The binder covers a surface of strands and adjoining loops on a translation elongation factor-like protein from unclassified Candidatus Micrarchaeota. This surface mixes exposed hydrophobic side chains, glycines and charged residues.

Target sequence, possibly a single domain: MEKTEVGKVFNYFAKIGVAAINLTGDLKAGNRIYVESSEPFEQTVESMQIEHETVREAKAGDGIGMKMAKPCHKGNRIYKIVE

Starting antibody Fv: VH: EVQLQQSGPELVKPGASVKMSCKASGYTFTSPYMHWVKQKPGQGLEWIGYINTNRGDTKYNEKFKGKATLTSDKSSSTAYMELSSLTSEDSAVYYCARLPFDSYWGQGTLVTVSA VL: DIVMTQSPATLSVTPGDRVSLSCRASQSVEKYLHWYRQKSHESPRLLIKYVSDLESGIPSRFSGSGSGSDFTLSINSVEPEDVGVYYCQNSDGGSTTFGSGTKLEIK

Predicted structure:
């Protein structure tokens, strides 16, 4: 399975299940990602937020909020899965 | 730990422009968005806009379009705000801040517009 | 634009009192509501994010609640160091709005 690092978590809000992520690569709704947490997992990007505005696409250099399927924490790397 | 250091106070004449700075230090994993907030003496907080310090994209409160211009210099980790055509209504403390994913605020820059 | 109205404008209390500060939005906001305290001659400091999530290093006497357009910051037992102006803040659609503020004073 080929994957490319596209971001790193800089904050996580456990009560609402949202990770704040600094992007180093582009993401779109529908992309598959791999989250390198203590219990690594995959998920589909369903929605993203830039400053609490829902967006379908985000670029390298953006900070985003994303609902996460499982807990993560600051420093966890985010990879886009190449399919 | 992130620290935001703003430039010193400014005393300026009506009709002039002023450019202030906000230098970020110590951060590695923070929001790329730098917000600017106005506070007139004895009054509340008023949002001016933000800049994505990685890409230069901006969003402004409509009230401040044409008044404020936000820029950044990634190489020096410094964000700037320029205020143009100054009037006494622009006399205020101006804060830079990383909101709200990471809440770091600068110490404020006092601008006094006086004839 | 969303207007954030806080009440009361000024609240004078005795140390140990239980207090509640109100923030009302002009339209329903999702859970993007945050609370700050600004002490005299200082920058605002985040207390509570996303309605009820207490910021690290903030005393447990602070709590937040609410939904829709009505939100409350509660201080269980006010201490003298809590003097300052409290602001609610909403971010919606990429824009940010601060509330009108509540000044907390100690008798």
């Amino acid at each position: 399975m080929e994957k490319t690092e596209v971001g790193k978590v800089f904050n996580y809000f456990a009560k609402i299940g949202v990770a704040a992520i600094n992007l180093t690569g582009d993401l779109k709704a529908g992309n598959r990602i791999y989250v390198e947490s203590s219990e690594p997992f995959e998920q589909t990007v369903e929605s993203m937020q830039i400053e609490h505005e829902t967006v379908r696409e985000a670029k390298a250099g953006d900070g985003i909020g994303m609902k996460m399927a499982k807990p993560c924490h600051k420093g966890n790397r985010i990879y886009k899965i190449v399919e | 730990e992130v620290q935001l250091q703003q430039s010193g106070p400014e005393l300026v004449k009506p009709g002039a422009s002023v450019k202030m700075s906000c230098k970020a230090s110590g951060y590695t994993f923070t929001s790329p968005y730098m917000h600017w907030v106005k506070q007139k003496p004895g009054q509340g907080l008023e949002w001016i806009g933000y800049i994505n310090t990685n890409r230069g994209d901006t969003k402004y409160n409509e009230k401040f379009k044409g008044k404020a211009t936000l820029t950044s210099d990634k190489s020096s980790s410094t964000a700037y705000m320029e205020l143009s055509s100054l009037t006494s209504e622009d006399s205020a403390v101006y804060y830079c801040a990383r909101l709200p994913f990471d809440s770091y605020w600068g110490q404020g820059t006092l601008v006094t517009v006086s004839a | 634009d969303i207007v954030m109205t806080q009440s009361p404008a000024t609240l004078s209390v005795t140390p140990g009192d239980r207090v509640s500060l109100s923030c009302r939005a002009s339209q329903s906001v999702e859970k993007y509501l945050h609370w700050y305290r600004q002490k005299s001659h200082e920058s605002p400091r985040l207390l509570i994010k996303y309605v009820s999530d207490l910021e690290s290093g903030i005393p447990s006497r602070f709590s937040g609640s609410g939904s829709g357009s009505d939100f409350t910051l509660s201080i269980n037992s006010v201490e003298p160091e809590d003097v300052g102006v409290y602001y609610c803040q909403n971010s919606d659609g990429g824009s940010t709005t601060f509330g009108s503020g509540t000044k907390l004073e100690i008798k």

Binder residues carry H: (heavy chain) or L: (light chain), and target residues have no prefix. Numbering runs sequentially along each chain. Each round mutates the template, the best design so far. Structures and outcomes are computed, not measured, with each effect reflecting how a model scores the predicted interface.

## Round 1: Two aromatics

H:F101 rests on F10, F13 and A20, with a backbone hydrogen bond to N11. L:Y50 contacts F13 and I16 and hydrogen-bonds to H52. What do H:F101->N and L:Y50->E do?

Prediction: The variant badly underperforms in silico, and the model cannot place it reliably. Putting two polar groups against the hydrophobic patch around F13 is probably costly, though neither mutation is tested alone.

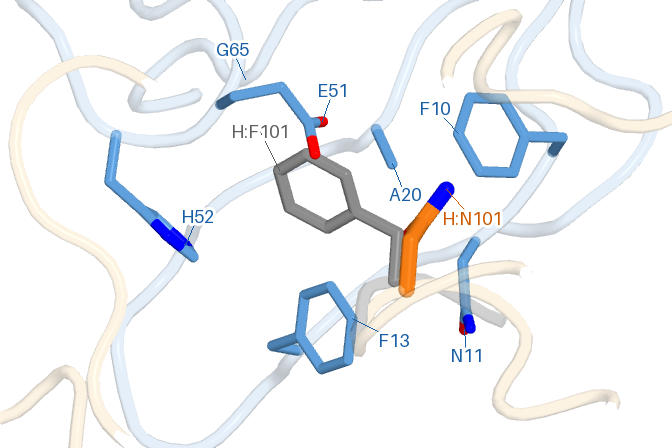
H:F101->N overlaid on the template's pose near F10, F13 and A20, with the old side chain gray, the new one orange and target residues blue. Throughout, dashed lines are the polar contacts of just the one model drawn; the text counts only contacts that most of the models share.

## Round 2: Heavy position 33

H:Y33 lies against I50, E51 and G63 and hydrogen-bonds to the G63 backbone. How does H:Y33->R fare?

Prediction: Binding is far less likely, by the model, and no dependable pose emerges. Despite the acidic residues nearby, this spot seems to suit a flat ring better than a flexible, charged chain.

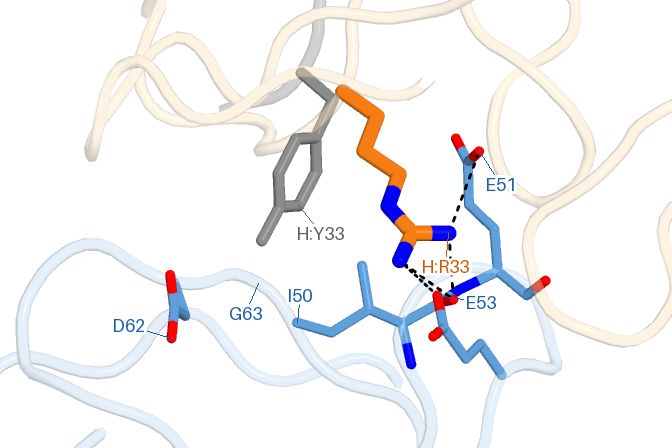
H:Y33->R with I50, E51, D62 and G63.

## Round 3: Two heavy-chain loops

H:R55 touches K59 and G61 and forms a salt bridge with D62, while H:F101 sits on F10, F13 and A20. What follows from H:R55->T with H:F101->Y?

Prediction: The pair is greatly inferior by the score, and its placement is uncertain. Threonine cannot keep the salt bridge, a plausible cause, but this round cannot separate the mutations.

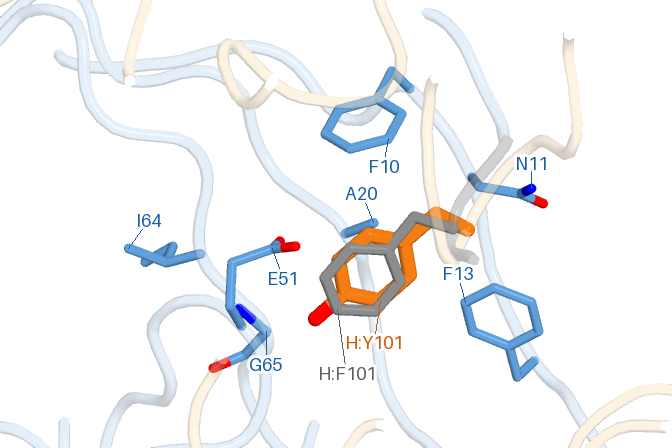
H:F101->Y overlaid on the template's pose near F10, F13 and A20.

## Round 4: Two phenylalanines

H:F29 contacts K8, F10 and K74, and H:F101 covers F10, F13 and A20. What happens with H:F29->E and H:F101->Y?

Prediction: This variant outperforms the template in silico and replaces it. H:E29 touches only K8, a complementary charge. H:Y101 keeps the old contacts and adds H52 and G65, and H:K59 gains a salt bridge with E53. Either mutation may be responsible, but tyrosine is evidently acceptable here, which casts suspicion on H:R55->T in round 3.

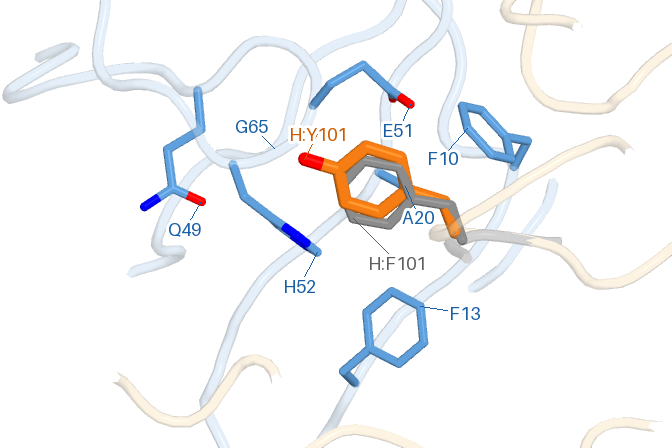
H:F101->Y with F10, F13, A20, H52 and G65.

## Round 5: Two tyrosines

H:Y101 spans F10, F13, A20, H52 and G65 and bonds to N11 through its backbone. L:Y50 meets F13 and I16 and hydrogen-bonds to H52. What is the effect of H:Y101->P with L:Y50->F?

Prediction: The two designs are about level by the score, so the template stays. H:P101 touches only F13, L:F50 keeps F13 and I16, and several neighboring contacts vanish. New salt bridges, H:E29 to K8 and L:D53 to K15, may compensate, so a ring at H:101 is not an absolute requirement for aromatic contact to hold this patch.

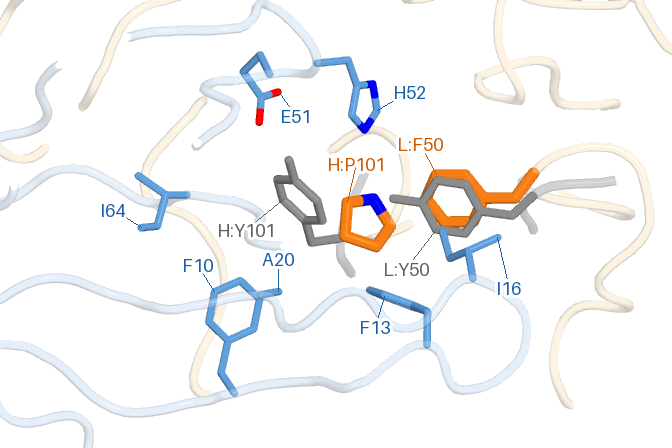
H:Y101->P and L:Y50->F with F10, F13, I16, A20 and H52.

## Round 6: Heavy position 55

H:R55 lies along K59 and G61 and pairs with D62. Where does H:R55->F lead?

Prediction: By the model, the variant is much less likely to bind and has no reliable pose. Phenylalanine offers bulk without charge. Together with round 3, this suggests that the salt bridge to D62 anchors the binder.

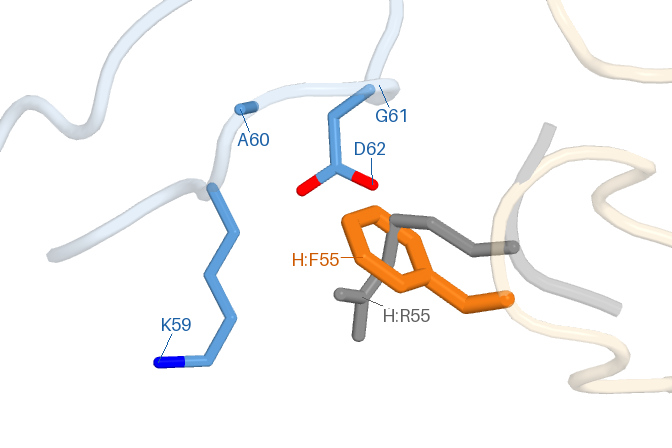
H:R55->F overlaid on the template's pose near K59, G61 and D62.

## Round 7: Light position 52

L:S52 makes a backbone hydrogen bond to K15. What does L:S52->D change?

Prediction: The mutant is superior by the score and becomes the template. It keeps the same hydrogen bond and gains no contact. A negative charge near the lysine may help, although no salt bridge appears.

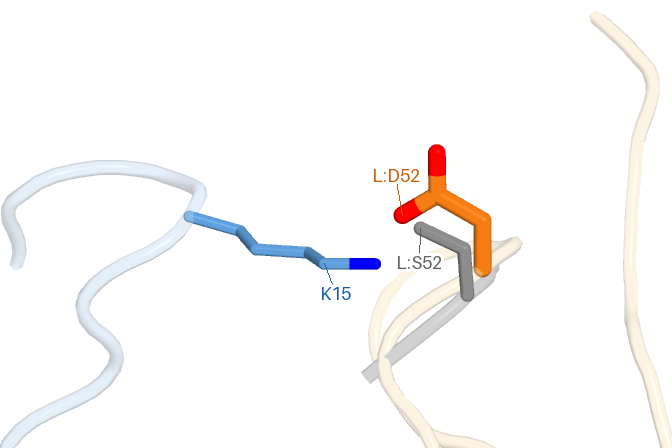
L:S52->D beside K15.

## Round 8: A proline and a serine

H:P32 sits against G63, and L:S91 hydrogen-bonds to H52 through both backbone and side chain. How do H:P32->E and L:S91->N perform?

Prediction: They underperform severely in silico, leaving no trustworthy pose. Glutamate may be repelled by D62 or loosen the loop, and asparagine may crowd H52. Either could account for the loss.

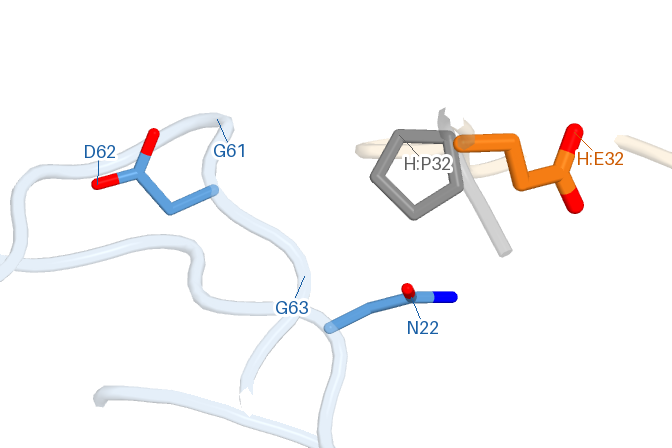
H:P32->E with N22, D62 and G63.

## Round 9: Two light-chain loops

L:D53 touches K15, and L:G94 shares a backbone-to-backbone hydrogen bond with E51. What comes of L:D53->Y with L:G94->N?

Prediction: The variant is inferior by the score. L:Y53 reaches F13 as well as K15, but L:N94 makes no lasting contact. L:G93 loses its backbone bond to H52, and the heavy chain loses some packing. Removing an acid near K15 or a flexible glycine could be the cause.

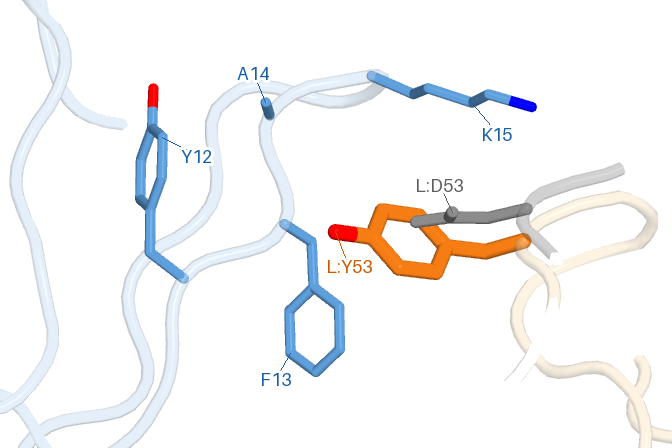
L:D53->Y with F13 and K15.

## Round 10: Position 50 in both chains

H:Y50 leans on E51, while L:Y50 contacts F13 and I16 and hydrogen-bonds to H52. What do H:Y50->K and L:Y50->W bring?

Prediction: The model rates binding as far less likely. H:K50 forms a salt bridge with E51, and L:W50 keeps the packing but not the hydrogen bond. Elsewhere H:R55 gains a bond to the A60 backbone but leaves K59, H:Y33 leaves I50, and H:N52 loses D62. Since phenylalanine at L:50 also lacked the H52 bond in round 5, a shifted fit seems the likelier explanation.

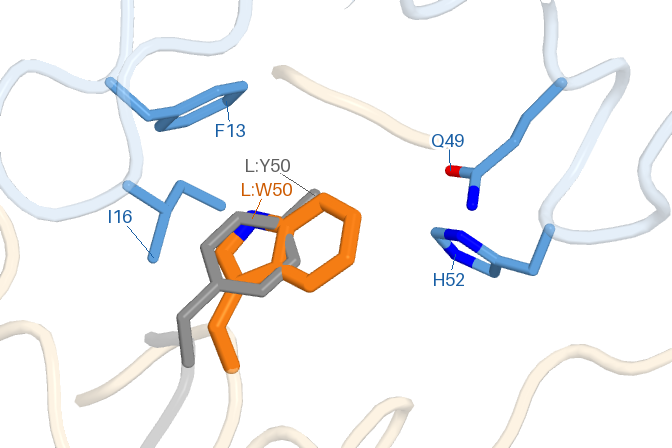
L:Y50->W with F13, I16 and H52.

## Round 11: Heavy position 100

H:P100 presses against E51 and H52. What is the result of H:P100->S?

Prediction: Serine makes binding more likely, by the model, and is carried forward. H:S100 touches E51 and hydrogen-bonds to it, while L:S91 now packs against H52. Backbone bonds from L:S91 and L:G94 are lost, as is the contact of H:D102 with F10. Giving E51 a donor that proline cannot supply probably outweighs these losses.

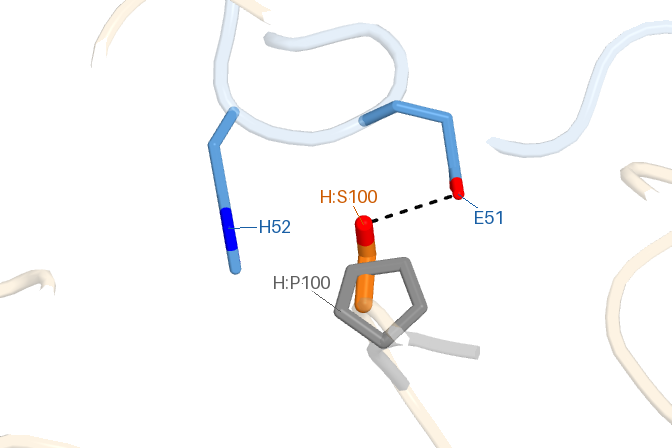
H:P100->S with E51 and H52.

## Round 12: Heavy position 101

H:Y101 now contacts F10, F13, A20, H52, I64 and G65, with hydrogen bonds to N11 and the H52 backbone. How does H:Y101->M compare?

Prediction: Methionine underperforms in silico. It retains only F10, A20 and the N11 bond, and L:Y32 loses its bond to Q49. Reduced coverage probably matters here, where no new salt bridges offset it as they may have for proline in round 5.

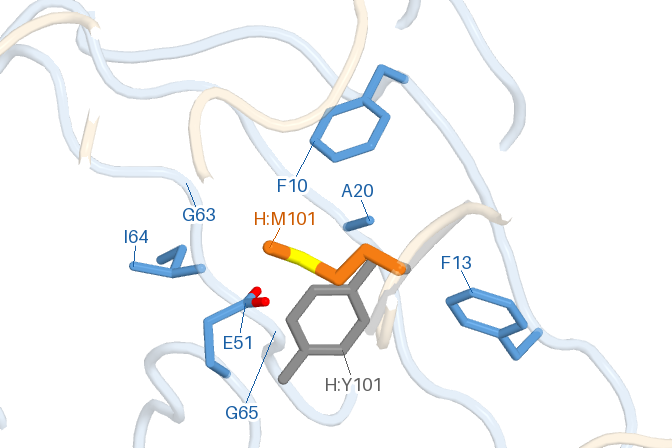
H:Y101->M with F10, F13, A20, I64 and G65.

## Round 13: Light positions 32 and 92

L:Y32 hydrogen-bonds to Q49 and rests on H52, which L:D92 only grazes. What happens with L:Y32->Q and L:D92->N?

Prediction: By the score, the variant is far inferior. L:Q32 touches and bonds to H52 but gives up Q49, and L:N92 has no stable contact. L:Y50 loses its H52 bond, H:S100 its packing with E51, and H:Y101 its contact with I64. The tyrosine may organize this area, though the lost charge could also contribute.

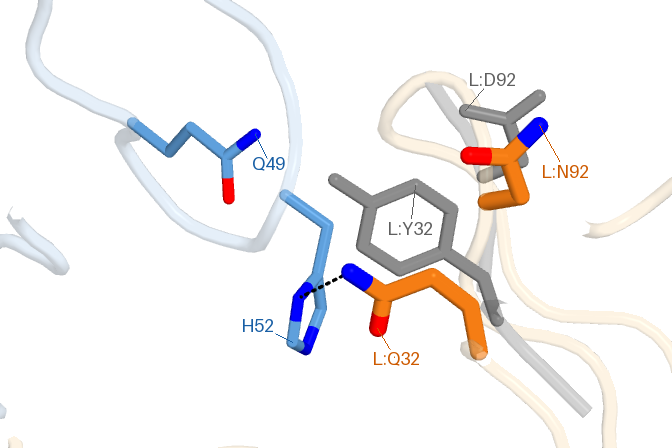
L:Y32->Q and L:D92->N with Q49 and H52.

## Round 14: Heavy position 102

H:D102 only brushes F10 and N11. What does H:D102->E do?

Prediction: Performance in silico is essentially unchanged, and the template is kept. H:E102 skims F10, and the bond from L:Y32 to Q49 disappears. This peripheral position seems to accept either acid.

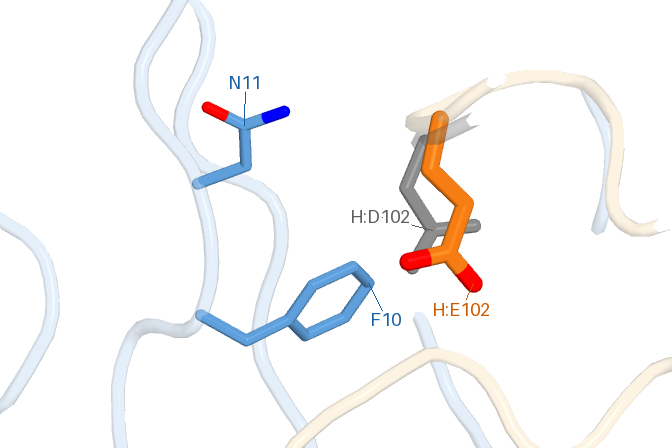
H:D102->E with F10 and N11.

## Round 15: A tyrosine and an aspartate

H:Y101 covers the patch around F10 and hydrogen-bonds to the H52 backbone, while L:D52 bonds to K15 through its own backbone. What follows from H:Y101->F with L:D52->N?

Prediction: Binding is less likely, by the model. H:F101 keeps the packing and the N11 bond but cannot bond to H52, and L:N52 keeps its K15 bond. The missing hydroxyl, the missing charge or both may explain the drop.

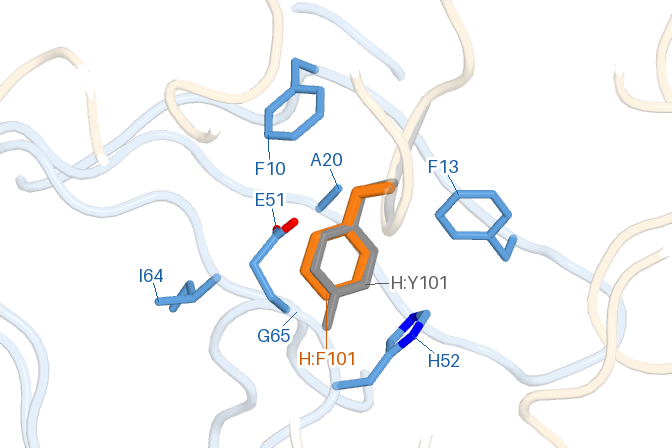
H:Y101->F with F10, F13, A20 and H52.

## What the target wants

The best design comes from round 11 and carries H:F29->E, H:P100->S, H:F101->Y and L:S52->D. It far outperforms the starting antibody in silico, with a confidently predicted interface.

Final design: VH: EVQLQQSGPELVKPGASVKMSCKASGYTETSPYMHWVKQKPGQGLEWIGYINTNRGDTKYNEKFKGKATLTSDKSSSTAYMELSSLTSEDSAVYYCARLSYDSYWGQGTLVTVSA VL: DIVMTQSPATLSVTPGDRVSLSCRASQSVEKYLHWYRQKSHESPRLLIKYVDDLESGIPSRFSGSGSGSDFTLSINSVEPEDVGVYYCQNSDGGSTTFGSGTKLEIK

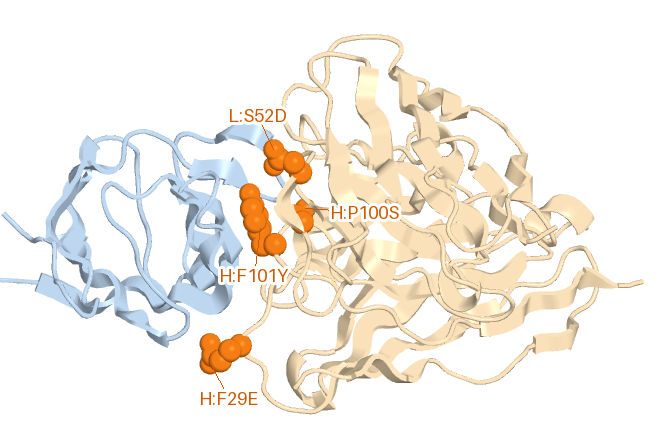
The final complex, with the target pale blue, the binder pale orange and the side chains that differ from the start as orange spheres.

The predictions favor aromatic cover for F10, F13, I16 and A20, supplied by tyrosines at H:101 and L:50. They favor H:Y33 against I50 and G63, and arginine at H:55 to pair with D62. Around E51 and H52 they prefer a small hydrogen-bond donor at H:100, and probably L:Y32 and L:S91 left as they are. Acids suit the lysines at the rim, at L:52 near K15 and possibly at H:29 near K8.

They disfavor removing the charge at H:55, placing arginine at H:33 or methionine at H:101, and making H:101 and L:50 polar together. A new salt bridge or hydrogen bond is not in itself a predicted gain when the surrounding contacts loosen.